# Editing a minibinder against SecB

The target is the protein-export protein SecB from Ruegeria pomeroyi.

Target sequence: MAETDAAAAQQPPQIQMRVLGQFIRDMSFENVMAQRGASGDVQPDVNVQVNLDAKKRSTDNQYEIAIKLNITSKAKGMDDVLFVFEIDYCGIFHVEGVPNEQLHPFLLIECPRMLFPFLRRIVSDITRDGGYPPLNLDNIDFMALYRSELARQQAAAQAEQKADA

Starting binder: GFYEFILKDGRLLIRLSPFKSKEEGKIFYDILKEIEKYVDSMEYPPYGVSVELTKEQVEKIKPILEKEFGVKIKEEQ

Here is the predicted structure of the unmutated complex.
Amino acid sequence: MAETDAAAAQQPPQIQMRVLGQFIRDMSFENVMAQRGASGDVQPDVNVQVNLDAKKRSTDNQYEIAIKLNITSKAKGMDDVLFVFEIDYCGIFHVEGVPNEQLHPFLLIECPRMLFPFLRRIVSDITRDGGYPPLNLDNIDFMALYRSELARQQAAAQAEQKADA
Amino acid sequence: GFYEFILKDGRLLIRLSPFKSKEEGKIFYDILKEIEKYVDSMEYPPYGVSVELTKEQVEKIKPILEKEFGVKIKEEQ
């Protein structure tokens, strides 16, 4: 313990990231077409909304990171909903050695990247089990997502500041 | 970096922008470590850091942030 602390102070930081566990925190699948008794071949038009959530736990170096998906599939060219799928997928991480200025983006970019392949598989499996062609999610650019949310908050803060002046 | 501290209904929100130096990150980390002394957990939304504080925790944390770190806290209803 003390030896590794001294070594870390004398050399470039070594990032230690371990997934301690991962799980579905909450999930719902609403098979709207099936519940309405409707059937038939329709071309789907799928919308996917992604939200990230992270939390520092009371245990040192432990964080909870969640990817929240809201997926709506509609008949193409119509407003008829085929299904709605919501999932909150969580991972518990031990993260140590990340430079201070990089911690926030690390938790919201790198950690979700570690979870996403598993989430992608769940979405494919659940949509298939719902009687639809499996939905295979495209890669999510978590860096772009992170930067976009920061930019949105800065714009909102500037608008608020301008209104007060 | 970090650019705005807002306290509303016991919730402290720190709004962030990308850090451009190790020095900004160190100051930010020192602020978080100070807050961690008084709370069980903190939330990390993509746009910042958020923590729910009791009235007692606010009374302890607010003067420290203002005096030791020079933070200006915007209080909202």
């Amino acid at each position: 313990m003390a030896e590794t602390d001294a070594a870390a102070a004398q050399q470039p930081p070594q990032i230690q990231m371990r997934v301690l566990g991962q799980f579905i925190r909450d999930m719902s699948f609403e098979n709207v077409m099936a519940q309405r008794g409707a059937s038939g071949d329709v071309q789907p038009d799928v919308n996917v909304q992604v939200n990230l959530d992270a939390k520092k736990r009371s245990t040192d170096n432990q964080y909870e990171i969640a990817i929240k998906l809201n997926i709506t599939s509609k008949a193409k060219g119509m407003d008829d909903v085929l299904f709605v799928f919501e999932i909150d997928y969580c991972g518990i991480f031990h993260v140590e050695g990340v430079p201070n200025e990089q911690l926030h983006p690390f938790l919201l970019i790198e950690c979700p990247r570690m979870l996403f392949p598993f989430l992608r598989r769940i979405v494919s499996d659940i949509t298939r089990d719902g009687g639809y062609p499996p939905l295979n999610l495209d890669n999510i650019d978590f860096m772009a997502l992170y930067r976009s949310e920061l930019a949105r908050q800065q714009a909102a803060a500037q608008a608020e500041q301008k209104a007060d002046a | 970096g970090f650019y705005e501290f807002i306290l509303k209904d016991g919730r402290l929100l720190i709004r962030l922008s990308p850090f451009k130096s190790k020095e900004e990150g160190k100051i930010f980390y020192d602020i978080l470590k100070e807050i961690e002394k008084y709370v069980d957990s903190m939330e990390y939304p993509p746009y910042g850091v958020s923590v729910e504080l009791t009235k007692e925790q606010v009374e302890k944390i607010k003067p420290i942030l203002e005096k030791e770190f020079g933070v200006k806290i915007k209080e909202e209803q």

Every structure and outcome here is a computed prediction about the binding interface, not a measurement.

## The binder's helix and strands

True or false: the R15I+Y29S design binds SecB less tightly than the starting binder does.

Prediction: true, it binds less tightly. R15, on the binder's second strand, rests against the target's A157 and forms a salt bridge with its E160. Y29, on the binder's helix, leans on the target's N100. With both the charge and the ring gone, the binder cannot be placed reliably, and either edit could be responsible. The starting binder remains the current lead.

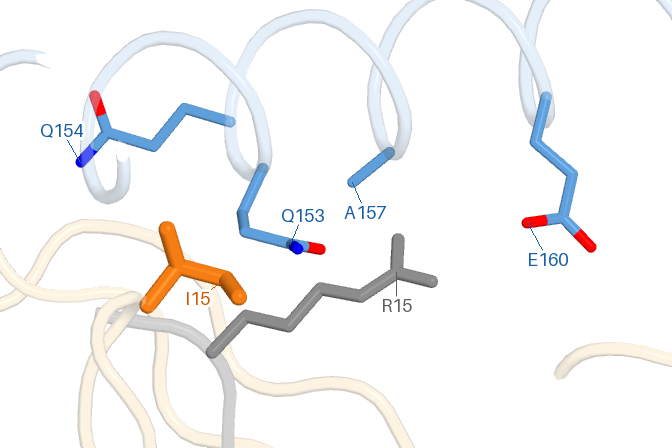
R15I beside the target's Q153, Q154, A157 and E160, with the old side chain in gray, the new one in orange and target residues in blue. The close-ups each come from a single predicted structure, whose polar contacts are dashed; the text counts only contacts that most of the models share.

In which direction does Y29T+M42W push binding?

Prediction: sharply upward. The binder's T29 still touches the target's N100 and adds a hydrogen bond to it. On the third strand, W42 keeps methionine's backbone pairing with the target's K56 and also lies against that residue, plausibly because a broad indole suits the hydrocarbon stem of a lysine.

Nearby, the binder's E36 gains a salt bridge with K56, though it now sits close to the target's like-charged D60. The binder's K22 and Y44 ease away from the target's E101 and K55, respectively. This design becomes the current lead, and both edits carry forward.

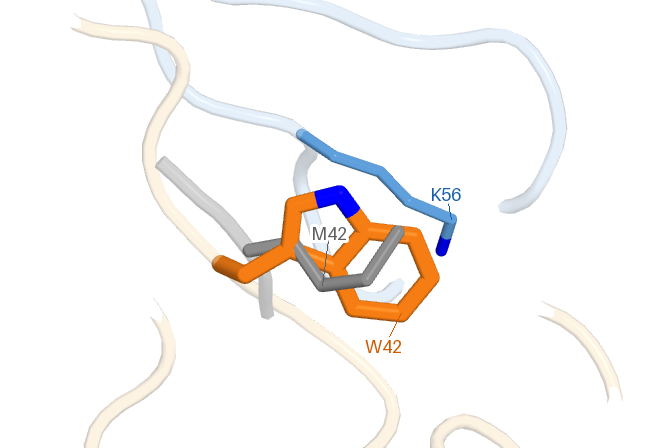
M42W beside the target's K56.

Does K22Y+W42D do anything to binding at all?

Prediction: yes, it weakens it greatly. The binder's K22, on the helix, only grazes the target's E101, while W42 lies against the target's K56. Aspartate might seem a natural partner for lysine, but it offers little of tryptophan's surface and is a poor strand former. No dependable complex emerges, and the tyrosine may share the blame.

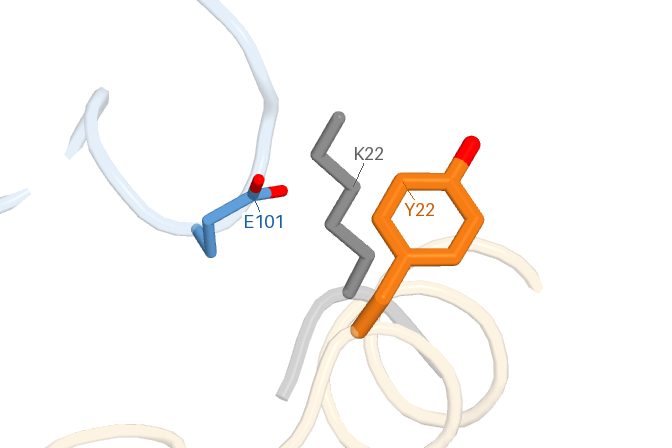
K22Y near the target's E101, with the variant laid onto the earlier design's pose.

## Aromatic side chains at the interface

True or false: the Y3N+F19H design binds less tightly than the current lead.

Prediction: true, and by a wide margin. The binder's Y3, on the first strand, rests on the target's Q154, and its loop residue F19 rests on the target's E101. Neither replacement keeps a steady contact, although the binder's P18 now reaches Q154. Large rings may cover these polar side chains better than smaller, more polar groups do.

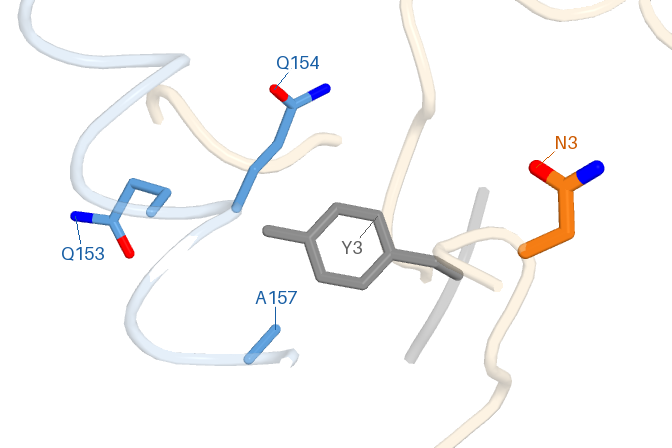
Y3N beside the target's Q153, Q154 and A157.

Which way does Y44F+P46N move binding?

Prediction: steeply downward. The binder's Y44 pairs its backbone with the target's A54 and nestles among A54, K56, Y63, H104 and L107. Phenylalanine keeps the pairing and much of the packing, but trades the target's K56 and Y63 for K55.

In the following binder loop, N46 gives up proline's contact with the target's E149, P45 loses its backbone hydrogen bond to the target's H104, and Y47 shifts from the target's Q153 toward L52 and H104. The missing hydroxyl, a looser loop or both could account for the drop.

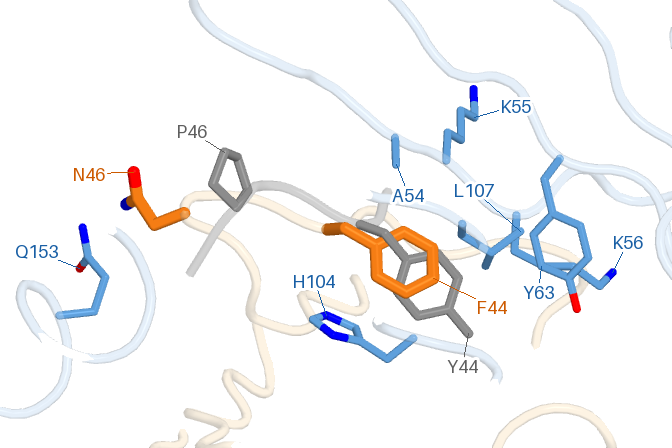
Y44F+P46N among the target's A54, K55, K56, Y63, H104, L107 and Q153.

Does W42M make any difference to binding?

Prediction: yes, it weakens it severely. This restores the binder's original methionine while keeping T29, and the model no longer settles on a binding mode. Since this edit stands alone, it shows that the current lead depends on tryptophan, probably for its packing against the target's K56. Y29T by itself does not deliver the earlier gain.

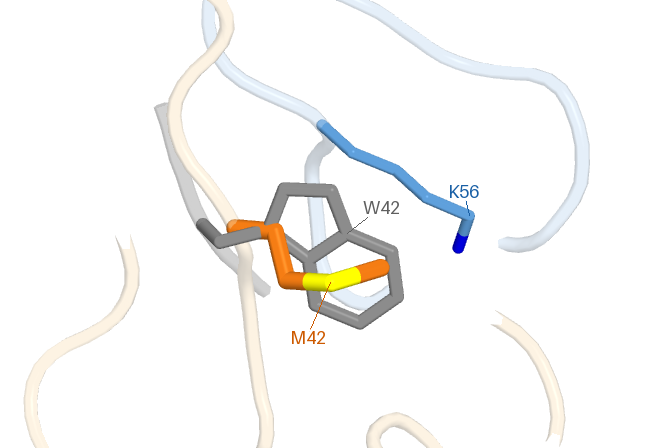
W42M beside the target's K56.

True or false: the Y3M design binds less tightly than the current lead.

Prediction: true, binding is weaker. Methionine does not keep the hold that the binder's Y3 has on the target's Q154, and the salt bridge from the binder's R15 to the target's E160 also disappears. Polar asparagine and greasy methionine both lose touch here, which suggests that tyrosine's shape and reach matter more than hydrophobicity alone.

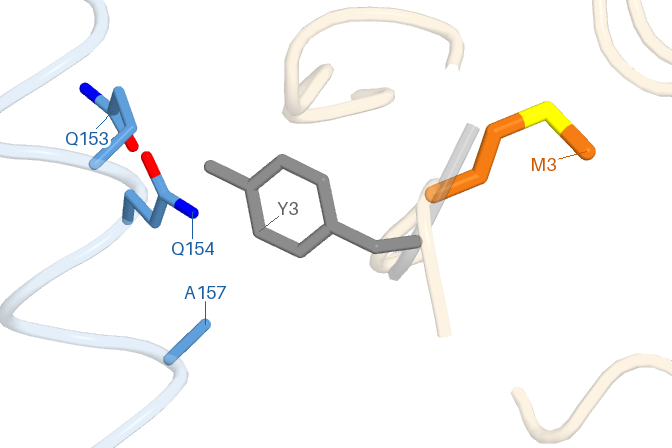
Y3M beside the target's Q153, Q154 and A157.

## Around the target's D60 and H104

In which direction does R15E+E36K push binding?

Prediction: downward. At binder position 15, a salt bridge with the target's E160 gives way to a hydrogen bond and packing with its Q153. On the binder's helix, K36 forms a salt bridge with the target's D60, replacing glutamate's bridge to K56 and its awkward proximity to D60. Each charge reversal finds a partner, so the contacts do not clearly explain the loss.

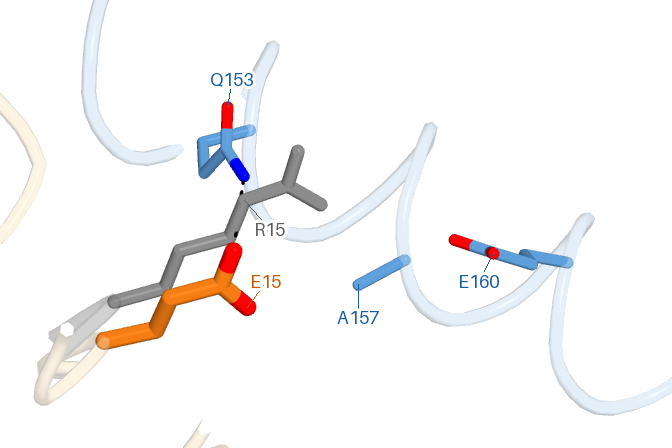
R15E beside the target's Q153, A157 and E160.

Does L16N do anything to binding?

Prediction: yes, it weakens it dramatically. The binder's L16, on the second strand, presses against the target's H104. With asparagine there, the binder's placement becomes uncertain. A nonpolar side chain probably suits the face of that histidine ring, and the leucine may also support the binder's own fold.

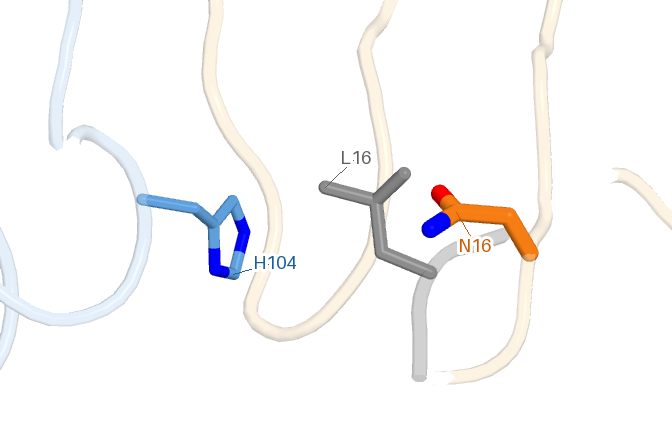
L16N beside the target's H104.

True or false: the G25H+P46Y design binds less tightly than the current lead.

Prediction: true, far less tightly. Yet both new binder side chains touch more of SecB. H25, on the helix, packs against the target's E101, which glycine only brushed. Y46 keeps proline's contact with the target's E149 and extends to L52, L108 and Y146. The binder's T29, however, loses its packing on the target's N100. The added bulk may disturb the fit, or the loop may miss proline's rigidity, but the contacts cannot settle this.

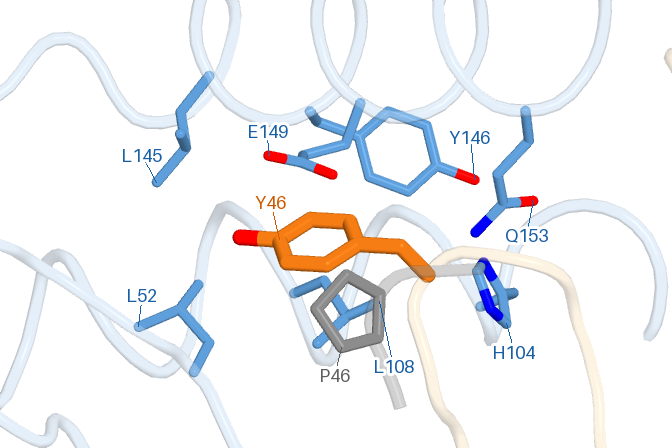
P46Y among the target's L52, H104, L108, L145, Y146, E149 and Q153.

Which way does E36H move binding?

Prediction: upward. The binder's E36 is attracted to the target's K56 but sits near its negatively charged D60. Histidine gives up the salt bridge and hydrogen-bonds to D60 instead. Turning a repulsion into a favorable contact seems worth that price, even though the binder's Y44 also slips off K56. This design becomes the current lead, carrying Y29T+E36H+M42W.

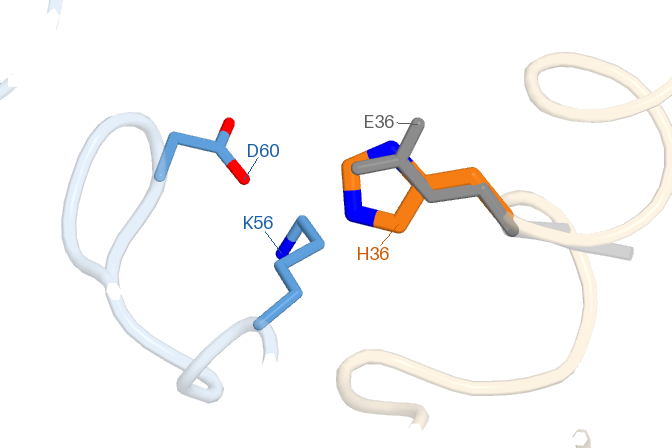
E36H beside the target's K56 and D60.

Does H36S change binding at all?

Prediction: yes, it weakens it greatly. Serine loses the hydrogen bond to the target's D60 and finds no lasting substitute. Elsewhere, the binder's Y3 loses a hydrogen bond to the backbone of the target's Q154. Serine is uncharged too, so removing glutamate's charge is apparently not enough, and histidine's longer reach probably counts.

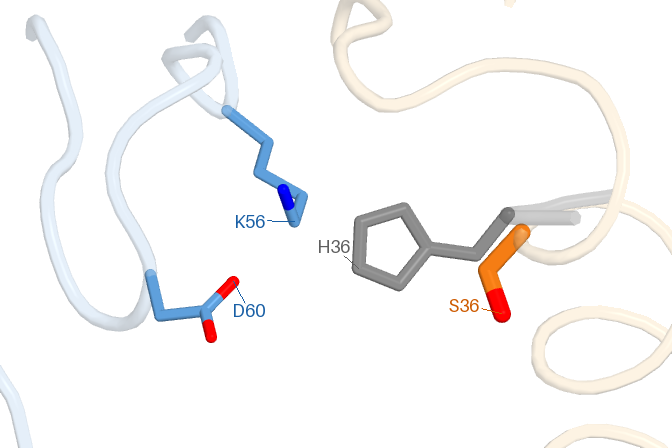
H36S beside the target's K56 and D60.

## The strand pairing and the target's Q154 helix

True or false: the Y44S+K74M design binds less tightly than the current lead.

Prediction: true, much less tightly. Serine removes the binder ring that sits among the target's A54, Y63, H104 and L107, while methionine ends the salt bridge from the binder's loop residue K74 to the target's D164. The model finds no convincing arrangement. Losing so well-packed a ring is the likelier cause, though the two edits are not tested separately.

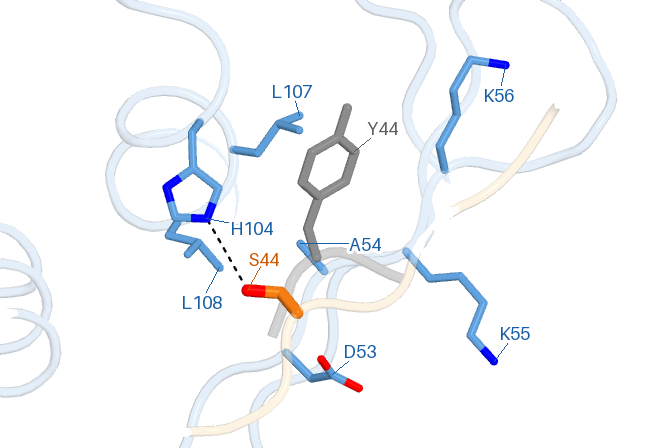
Y44S among the target's D53, A54, K55, K56, H104, L107 and L108.

In which direction does W42D+Y44E push binding?

Prediction: far downward. The binder's W42 and Y44 pair their backbones with the target's K56 and A54 and lay their rings against SecB. With acids in both places, no trustworthy complex forms. The nearby target lysines evidently do not compensate, perhaps because the packing is lost and burying a carboxylate near the target's L107 is costly.

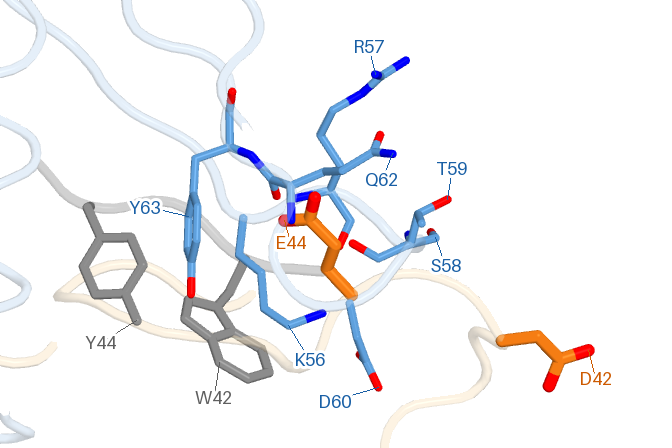
W42D+Y44E near the target's K56, R57, S58, D60 and Y63, with the variant laid onto the earlier design's pose.

Does S17V do anything to binding at all?

Prediction: not really, it is about neutral. The binder's S17, on the second strand, only skims the target's L150 and Q154. Valine packs against Q154, but the binder's Y3 loses both its packing and its hydrogen bond there. One contact seems to replace another, and the edit is not kept.

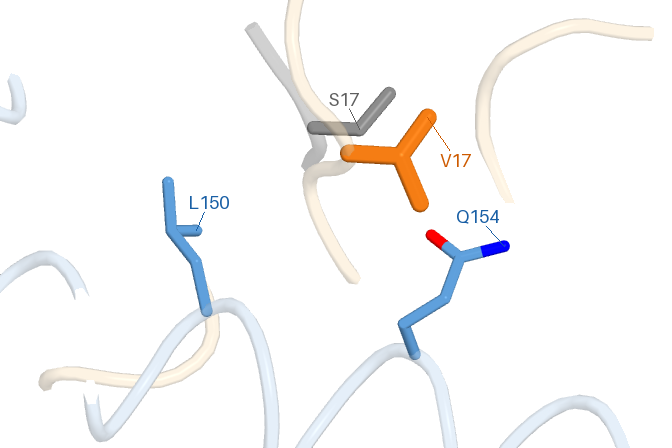
S17V beside the target's L150 and Q154.

True or false: the E43D design binds less tightly than the current lead.

Prediction: false, it binds more tightly. Binder position 43 lies between W42 and Y44 on the third strand. Aspartate keeps the negative charge on a shorter side chain and, like glutamate, makes only glancing contact with the target's A54 and K55. The contacts do not explain the gain. The edit is kept, and this design becomes the current lead.

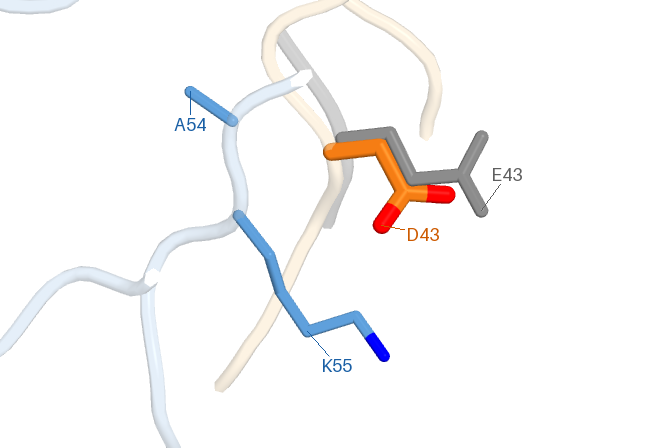
E43D beside the target's A54 and K55.

## The whole interface

The best design carries Y29T+E36H+M42W+E43D. Its interface is modelled with confidence, and it is predicted to bind far better than the starting binder.

Final binder: GFYEFILKDGRLLIRLSPFKSKEEGKIFTDILKEIHKYVDSWDYPPYGVSVELTKEQVEKIKPILEKEFGVKIKEEQ

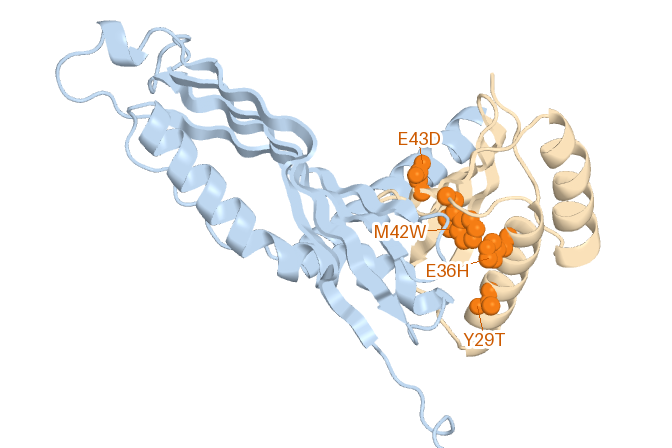
The final complex, with SecB in pale blue, the binder in pale orange and the side chains that differ from the start as orange spheres.

The predictions favor a binder strand paired with the target's A54 and K56 and carrying large aromatic side chains. Tryptophan at binder position 42 covers K56, while tyrosine at 44 reaches the target's Y63, L103, H104 and L107. Between them, aspartate is preferred to glutamate, for reasons that remain unclear.

Around that strand, they favor a nonpolar leucine at binder position 16 against the target's H104 and a tyrosine at 3 against its Q154. Threonine at 29 hydrogen-bonds to the target's N100, although its own benefit is never isolated. Histidine at 36 is preferred to glutamate or serine, but its bond to the target's D60 is not a steady feature of the final model, so that explanation is tentative.

The predictions argue against shrinking the aromatic anchors, replacing them with acids or making position 16 polar. Proline at 46 is also worth keeping, though its replacements come only alongside other edits. Extra contacts are no guarantee of better predicted binding, especially when they displace ones the binder already makes.